# Antibody substitutions against a DUF3052 domain-containing protein

The target is a DUF3052 domain-containing protein from Flavobacteriaceae.

Target sequence: MPSTSGYSGTPLAKKLGIKEGFSMLLYHSPEHYFNLFADLPENLSIHKTLIDKEFDFVHVFCTSIQELEEIAEKHKNCLKQNGMLWVSWPKGSSSIKTDLKREPVREHLLSIGLVDTKVAAIDEDWSGLKFVYRLKDRT

Starting antibody Fv, numbered sequentially along each chain: VH: EVQLVQSGAEVKKPGSSVKVSCKASGYNFLNNDIHWVRQAPGQGLEWIGEIFPLLDQPKYNQKFKDRATLTVDKSTSTAYMELSSLRSEDTAVYYCARYPLDKFSIGLSVWGQGTLVTVSS VL: DIQMTQSPSSVSASVGDRVTITCKASQSILKLLAWYQQKPGKSPKLLIYKASNLQSGVPSRFSDSGSGTDFTLTISSLQPEDFATYFCQQLDSLPLTFGGGTKVEIK

Predicted structure:
Amino acid sequence: MPSTSGYSGTPLAKKLGIKEGFSMLLYHSPEHYFNLFADLPENLSIHKTLIDKEFDFVHVFCTSIQELEEIAEKHKNCLKQNGMLWVSWPKGSSSIKTDLKREPVREHLLSIGLVDTKVAAIDEDWSGLKFVYRLKDRT
Amino acid sequence: EVQLVQSGAEVKKPGSSVKVSCKASGYNFLNNDIHWVRQAPGQGLEWIGEIFPLLDQPKYNQKFKDRATLTVDKSTSTAYMELSSLRSEDTAVYYCARYPLDKFSIGLSVWGQGTLVTVSS
Amino acid sequence: DIQMTQSPSSVSASVGDRVTITCKASQSILKLLAWYQQKPGKSPKLLIYKASNLQSGVPSRFSDSGSGTDFTLTISSLQPEDFATYFCQQLDSLPLTFGGGTKVEIK
Repeated sequence: MPSTSGYSGTPLAKKLGIKEGFSMLLYHSPEHYFNLFADLPENLSIHKTLIDKEFDFVHVFCTSIQELEEIAEKHKNCLKQNGMLWVSWPKGSSSIKTDLKREPVREHLLSIGLVDTKVAAIDEDWSGLKFVYRLKDRT
Repeated sequence: EVQLVQSGAEVKKPGSSVKVSCKASGYNFLNNDIHWVRQAPGQGLEWIGEIFPLLDQPKYNQKFKDRATLTVDKSTSTAYMELSSLRSEDTAVYYCARYPLDKFSIGLSVWGQGTLVTVSS
Repeated sequence: DIQMTQSPSSVSASVGDRVTITCKASQSILKLLAWYQQKPGKSPKLLIYKASNLQSGVPSRFSDSGSGTDFTLTISSLQPEDFATYFCQQLDSLPLTFGGGTKVEIK
């Protein structure tokens, strides 16, 4: 069944900002990731490997601060200037073990030059925080 | 149980094509990549390409881009690798392998049994 | 393409020996590396992924270390079933290249 996450019942693809024609990079997404979407936009290009400055949308799933610190900058560098990076970590209610919470995620991504703009629940197990380049760093 | 069962060995002449099948079972075929890897006799492993079945999106090693075609049949959970313009150096065992899109495992976790393709005059 | 240089190409060892295999990437791949074992006439088997996570059913005598460009697979006490060829593979960027392999042979 499609997932409606958050307070409004908005379909997840729209909530995350996925649009037709997007080039997308996924890092360690859940196997059921695509089952979460009621109306996935058309003409998406899905990638799991890194290409600099290529992607409109990047979604990383991490379970530890060490993992996040290891992969975050390389995934940032894969964003187009107007792209978005969603970082997901396990919810407190999830059985997935983690030392991540929103604030450590936010602090690290700010430290590498991105800014957070939106929070969303991805599904029963995963929270997400959206990051973009600061306006002054876009060309 | 997760399984990948490949089609049987083939003997081909130079200049022809071969199409190897890989039938998947025991997991969500649409949400997991299938990769193709070959191994010439006594040699190492060479990555040919991958395909994401849900969106029918292949990606190729540039070396093979002009000769390899990766496809899927979603209704039978079967992936196919076709290699055209065969040469003797294409003699190898061809493997399919599952690359799960799972947070807790990555890499080629399940492999088919391999398909020997022999190219000889 | 990221080149994976694996060494040694072969090693002769006895049961009980410690065996170390190295893999060097031409650029940083963080920890995005997998190790495979292949016995003659068989498909490769995944041993270790993300440079430290053992695949289910892999004995604890197998371990690895490394990050960035330099990686090591260690078999702490070689057993008869460990005589095989071992490959590393980088998972950072396409094409997903393999090391040249290391054949572990009985002395």

All structures and binding effects here are computed estimates that await confirmation by experiment.

## VL L30R

Is VL L30R good or bad for binding? Very bad, by prediction. In the parent sequence, this CDR-L1 leucine rests against target I71 and K74, whereas the mutant cannot be placed reliably on the target. Arginine probably spoils a hydrophobic contact while bringing a positive charge close to a lysine.

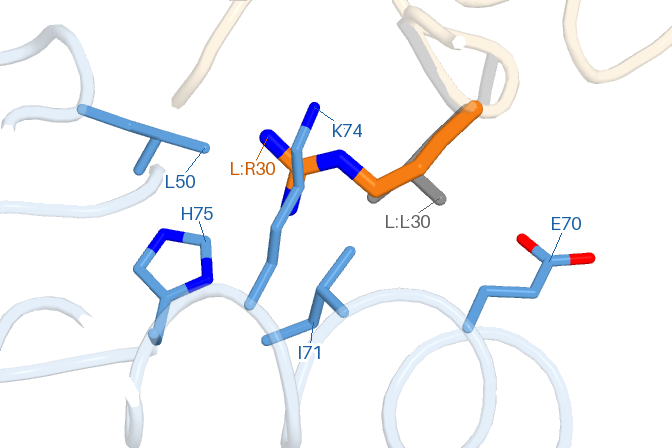
VL L30R, overlaid on the parent pose near target I71 and K74, with the old side chain gray, the new one orange and target residues blue. Only one of the repeated predictions is pictured each time, with dashes for its possible hydrogen bonds; a bond that most other predictions lack is treated as absent in the text.

## VH F52M

Does VH F52M rate as positive, negative or null for affinity? Negative, the prediction says. The CDR-H2 phenylalanine lies against target F34 and I46. Methionine leaves the binding geometry uncertain. It is also hydrophobic, but its flexible chain may be a poor replacement for a flat, rigid ring.

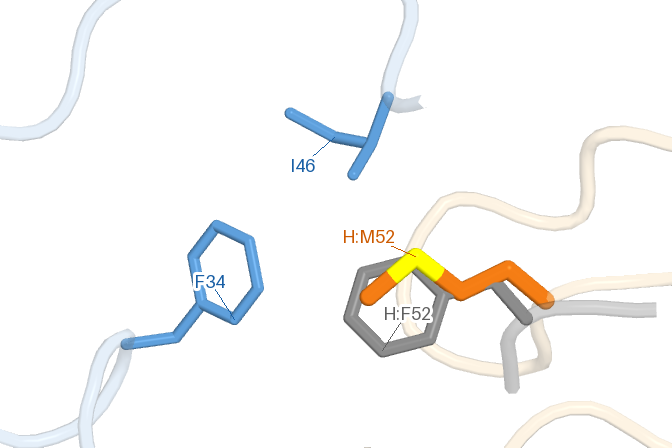
VH F52M beside target F34 and I46.

## VH L101I + VL S93D

Should VH L101I + VL S93D be avoided? Yes, predicted binding drops sharply. VH L101, in CDR-H3, touches target F34 and K48 and shares a backbone hydrogen bond with target E31. VL S93, in CDR-L3, only grazes target T49 and L50. The mutant has no dependable model, and the cost could come from isoleucine's branching near the backbone, aspartate's charge or both.

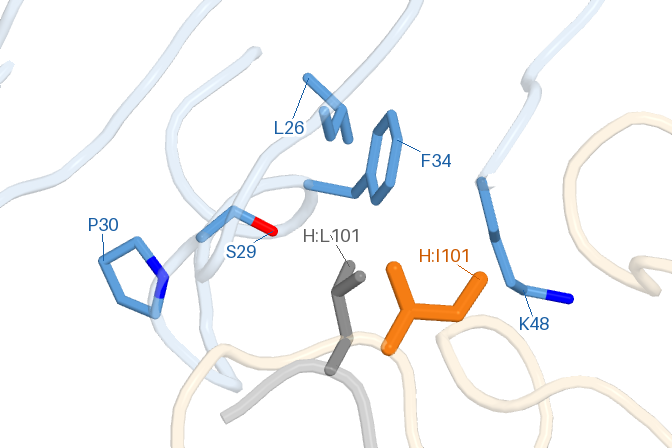
VH L101I among target S29, P30, F34 and K48.

## VH N28F + VH L55F

If VH N28F + VH L55F were adopted, would the pair be worth keeping? No, modelled binding declines. VH N28, in CDR-H1, brushes target E31 and N35, and its replacement finds no consistent partner. In CDR-H2, VH L55 contacts target I46, while phenylalanine reaches target F34 and L40 as well. These added contacts do not explain the decline, and neither substitution is tested alone.

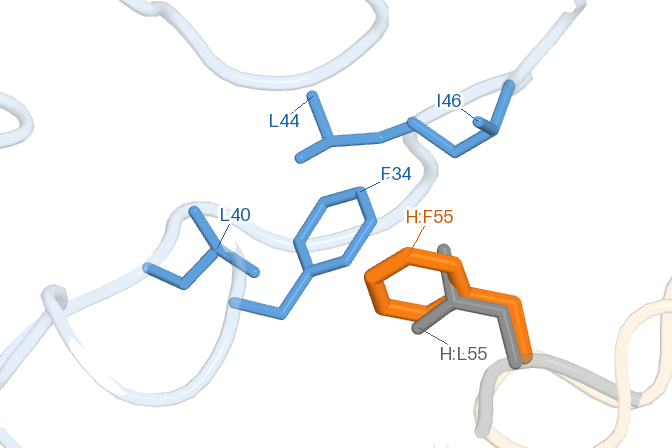
VH L55F with target F34, L40, L44 and I46.

## VH N32Y

What impact does VH N32Y have on binding strength? Computed binding strength falls steeply. This CDR-H1 asparagine forms a hydrogen bond with target E31. No clear binding mode emerges for tyrosine, which may be too long and bulky to make the same bond.

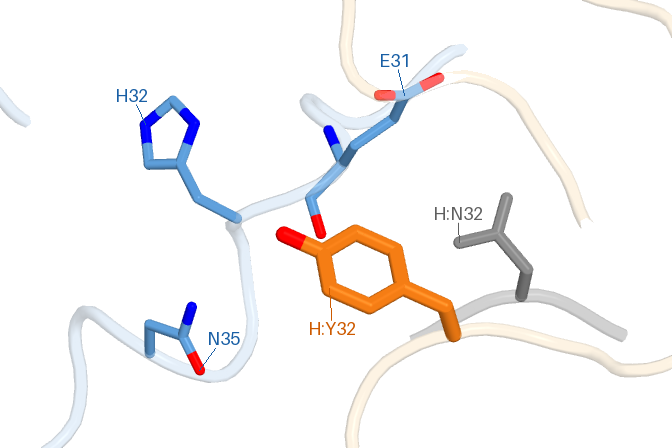
VH N32Y near target E31, H32 and N35.

## VH L54I

Is VH L54I good or bad for binding? Bad, by a wide predicted margin. The CDR-H2 leucine leans on target F34, and with isoleucine the complex becomes uncertain. The two side chains have the same size and similar hydrophobicity, so the position of the branch seems to matter.

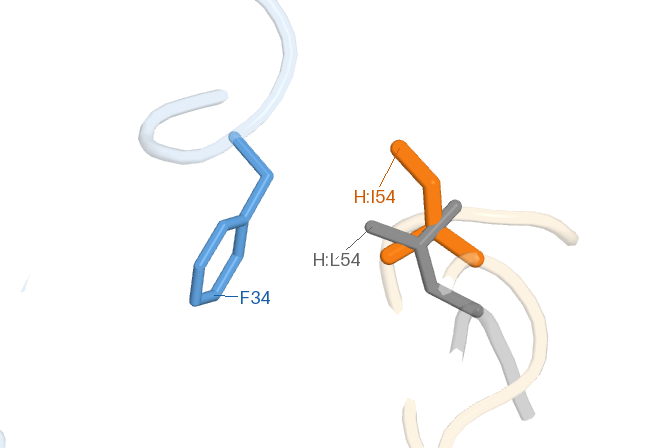
VH L54I next to target F34.

## VH L55W + VL K50Q

Is VH L55W + VL K50Q positive, negative or null for affinity? Strongly negative, as computed. In the parent sequence, VH L55 meets target I46, and VL K50 in CDR-L2 meets target H28. The mutant's contacts are unresolved. Both aromatic replacements of VH L55 appear in losing pairs, which suggests limited room, although the accompanying substitutions could be responsible.

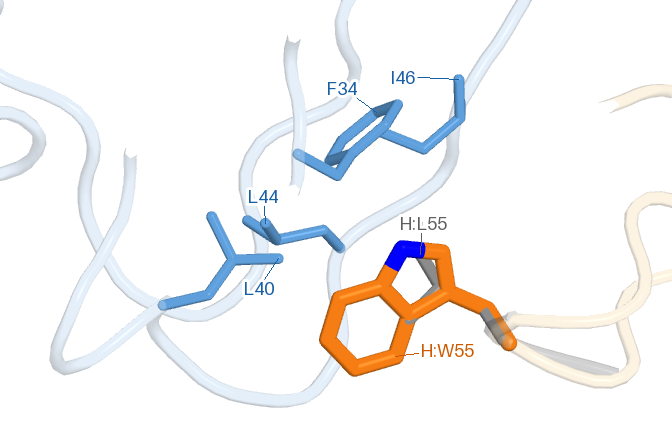
VH L55W, overlaid on the parent pose, with target F34, L40, L44 and I46.

## VH F52I

Should VH F52I be avoided? Yes, binding is expected to drop greatly. The ring that contacts target F34 and I46 is gone, and the mutant has no convincing placement. Since methionine also falls short, this site appears to need aromatic shape as well as hydrophobicity.

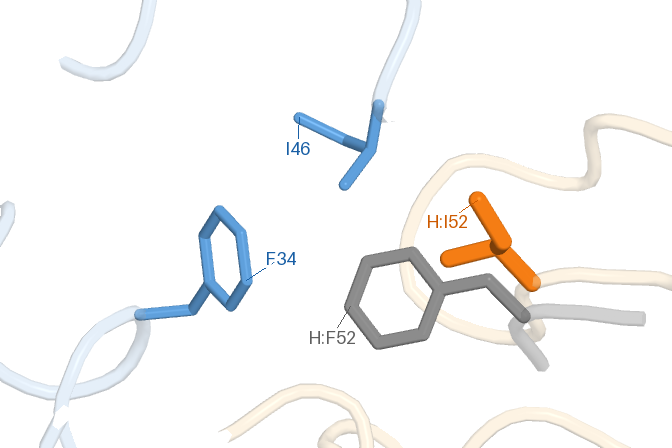
VH F52I beside target F34 and I46.

## VH N31S

Would VH N31S be worth keeping for binding? No, predicted binding declines with it. This CDR-H1 asparagine hydrogen-bonds to target N35 and to the backbone of target E31. Serine's contacts cannot be assigned with confidence, but its short hydroxyl side chain probably cannot bridge both partners.

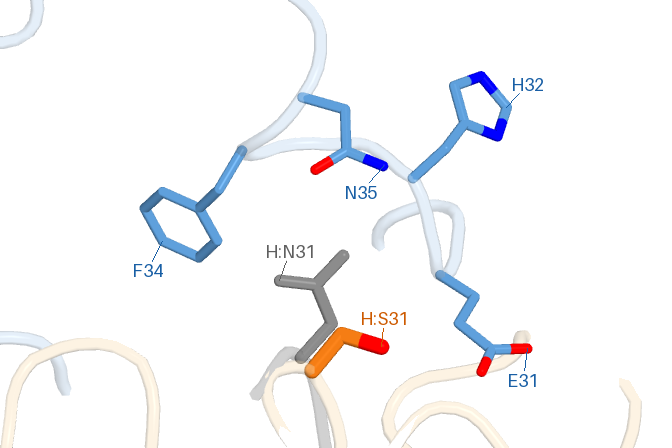
VH N31S near target E31 and N35.

## VH L101D + VL K50R

How does VH L101D + VL K50R affect binding strength? Modelled binding weakens greatly. The parent sequence sets VH L101 against target F34 and K48, and VL K50 against target H28. The mutant yields no trustworthy complex. Aspartate might be repelled by nearby target E31, or arginine might crowd target H28, but the two effects cannot be separated.

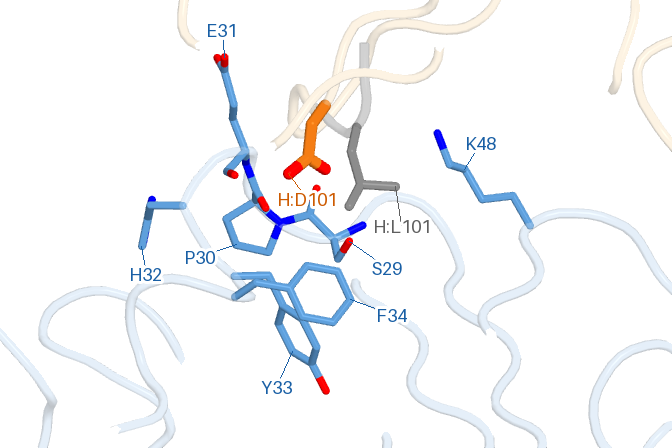
VH L101D, overlaid on the parent pose, near target E31, F34 and K48.

## VH D33H + VL D92Q

Is VH D33H + VL D92Q good or bad for binding? The prediction is very bad. VH D33 in CDR-H1 forms a salt bridge with target K48, as VL D92 in CDR-L3 does with target K74. The new arrangement is uncertain, but neither replacement is negatively charged, so losing one or both charge pairs is a plausible cause.

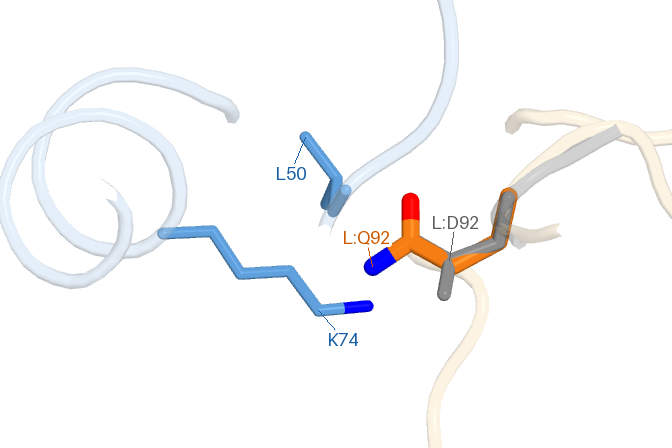
VL D92Q, overlaid on the parent pose, with target L50 and K74.

## VH N31Q + VL L94E

Does VH N31Q + VL L94E rate as positive, negative or null? Heavily negative for predicted affinity. VH N31 bonds to target E31 and N35, and VL L94 in CDR-L3 sits against target T49. With no reliable structure for the mutant, either substitution could be at fault: glutamine may overshoot the hydrogen bonds, and glutamate puts a charge where a nonpolar side chain fits.

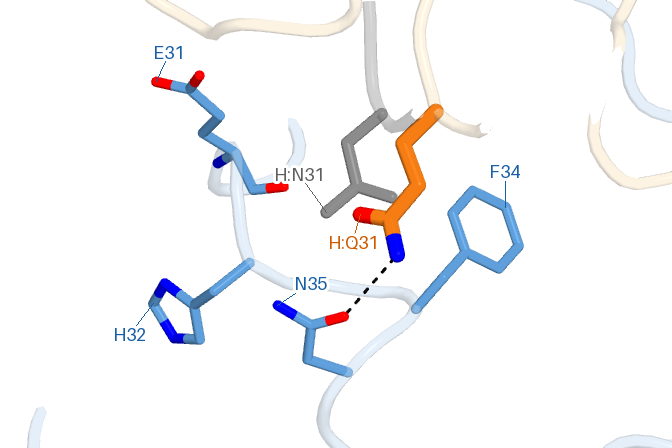
VH N31Q with target E31, H32, F34 and N35.

## VH N31Y

Should VH N31Y be avoided? Yes, computed binding drops. Tyrosine removes the amide that reaches target E31 and N35, and its own placement is unclear. Together with the serine and glutamine mutants, this suggests that asparagine's length and bonding pattern both matter. The parent sequence is still the starting antibody.

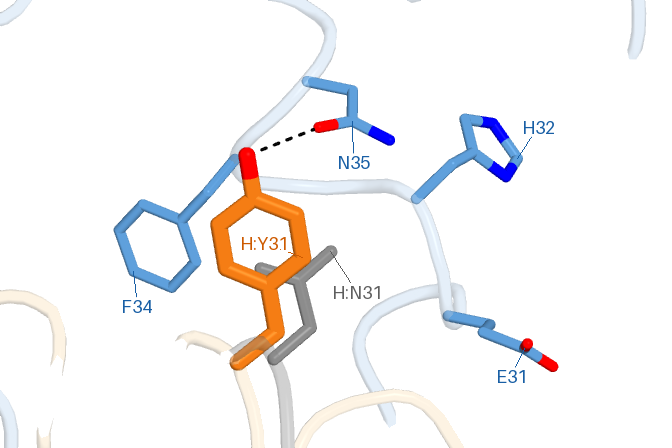
VH N31Y near target E31, H32, F34 and N35.

## VH L101S

If VH L101S were adopted, would it be worth keeping? Yes, predicted binding improves, and this mutant becomes the parent sequence. Leucine's contacts with target F34 and K48 and its backbone bond to target E31 give way to a hydrogen bond between serine and target K48. Elsewhere, VL K50 gains a salt bridge with target E67.

A small, uncharged polar residue may let CDR-H3 settle more comfortably among these charged neighbours. That reading fits the losses with isoleucine and aspartate, although each comes with a second substitution.

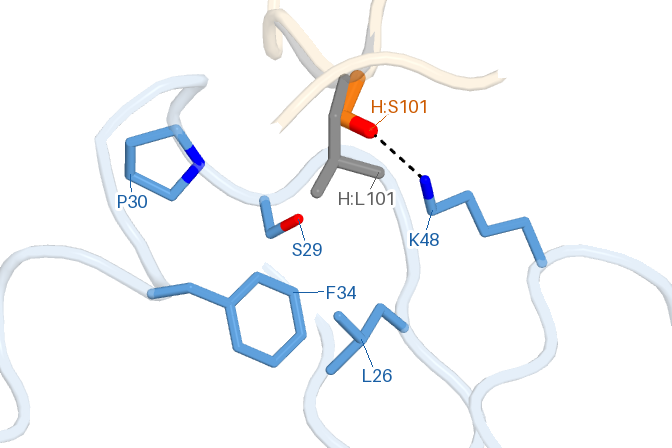
VH L101S among target S29, P30, F34 and K48.

## VH K103P

What is the impact of VH K103P on binding strength? Predicted binding strength increases greatly, and the substitution joins VH L101S in the parent sequence. The CDR-H3 lysine lies along target H28, F61, C62 and W126 and forms a salt bridge with target E67. Proline gives up that bridge and nestles against target P30 and W126.

Its neighbours gain contacts too. VH S101 and VH D102 make backbone-to-backbone hydrogen bonds with target E31 and S29, respectively, and VH F104 reaches target I96. Proline restricts backbone motion, so it may hold CDR-H3 in a shape that matches the target loop. The lost bridge may cost little because VL K50 already pairs with target E67.

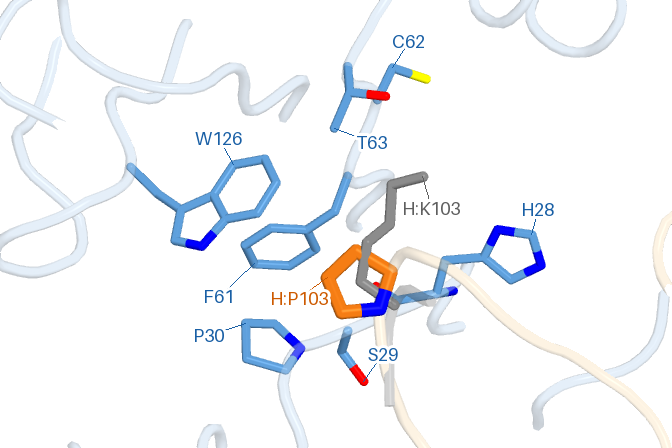
VH K103P with target H28, P30, F61, C62 and W126.

## VL K31S + VL S93Y

Is VL K31S + VL S93Y good or bad for binding? Good, by prediction, and both substitutions are carried forward. In CDR-L1, VL K31 touches target E70 and forms a salt bridge with it. Serine instead hydrogen-bonds to that residue through both backbone and side chain. In CDR-L3, VL S93 scarcely reaches target T49 and L50, whereas tyrosine lies against target L50 and I51.

In addition, VL L94 gains a backbone bond with target L50, VL L30 meets target E70, and VH D33 presses against target K48. The ring plausibly covers hydrophobic surface while the shorter serine allows a closer approach, but neither substitution can be credited alone.

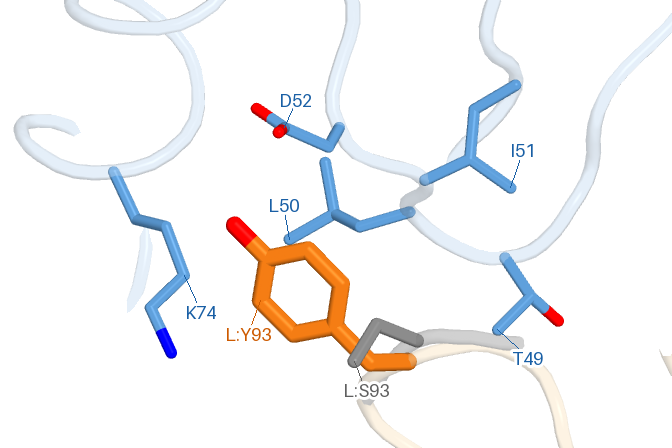
VL S93Y beside target T49, L50 and I51.

## The final design

The best design overall carries VH L101S + VH K103P + VL K31S + VL S93Y. It is predicted to bind far better than the starting antibody, and its interface is modelled with confidence.

Final sequence: VH: EVQLVQSGAEVKKPGSSVKVSCKASGYNFLNNDIHWVRQAPGQGLEWIGEIFPLLDQPKYNQKFKDRATLTVDKSTSTAYMELSSLRSEDTAVYYCARYPSDPFSIGLSVWGQGTLVTVSS VL: DIQMTQSPSSVSASVGDRVTITCKASQSILSLLAWYQQKPGKSPKLLIYKASNLQSGVPSRFSDSGSGTDFTLTISSLQPEDFATYFCQQLDYLPLTFGGGTKVEIK

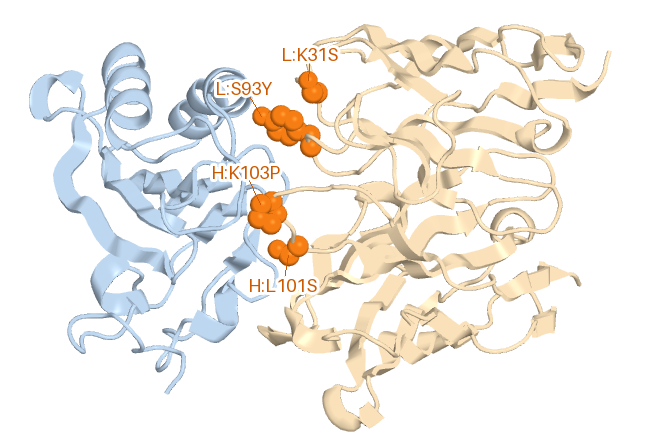
The final complex, with the target pale blue, the antibody pale orange and side chains that differ from the start as orange spheres.

## What this target wants from a binder

Along the target loop from S29 to E31, the predictions favor a CDR-H3 that pairs backbone to backbone, with a small polar serine at VH 101 and a proline at VH 103 against target W126. They also favor asparagines at VH 31 and VH 32 for hydrogen bonds around target E31.

For hydrophobic contact, the preferred arrangement puts aromatic VH F52 and the leucines VH L54 and VH L55 over target F34 and I46. VL L30 covers target I71, while VL Y93 and VL L94 cover target T49 to I51. The tyrosine is favored together with VL S31, which bonds to target E70. The charge pairs to retain are VH D33 with target K48, VL D92 with target K74, and VL K50 with target E67.

The predictions argue against arginine at VL 30, aliphatic replacements at VH 52, isoleucine at VH 54, and resizing the asparagines at VH 31 and VH 32. Paired substitutions give less certain warnings against aromatics at VH 55, acids at VH 101, VL 93 or VL 94, and replacing the residues in those three charge pairs.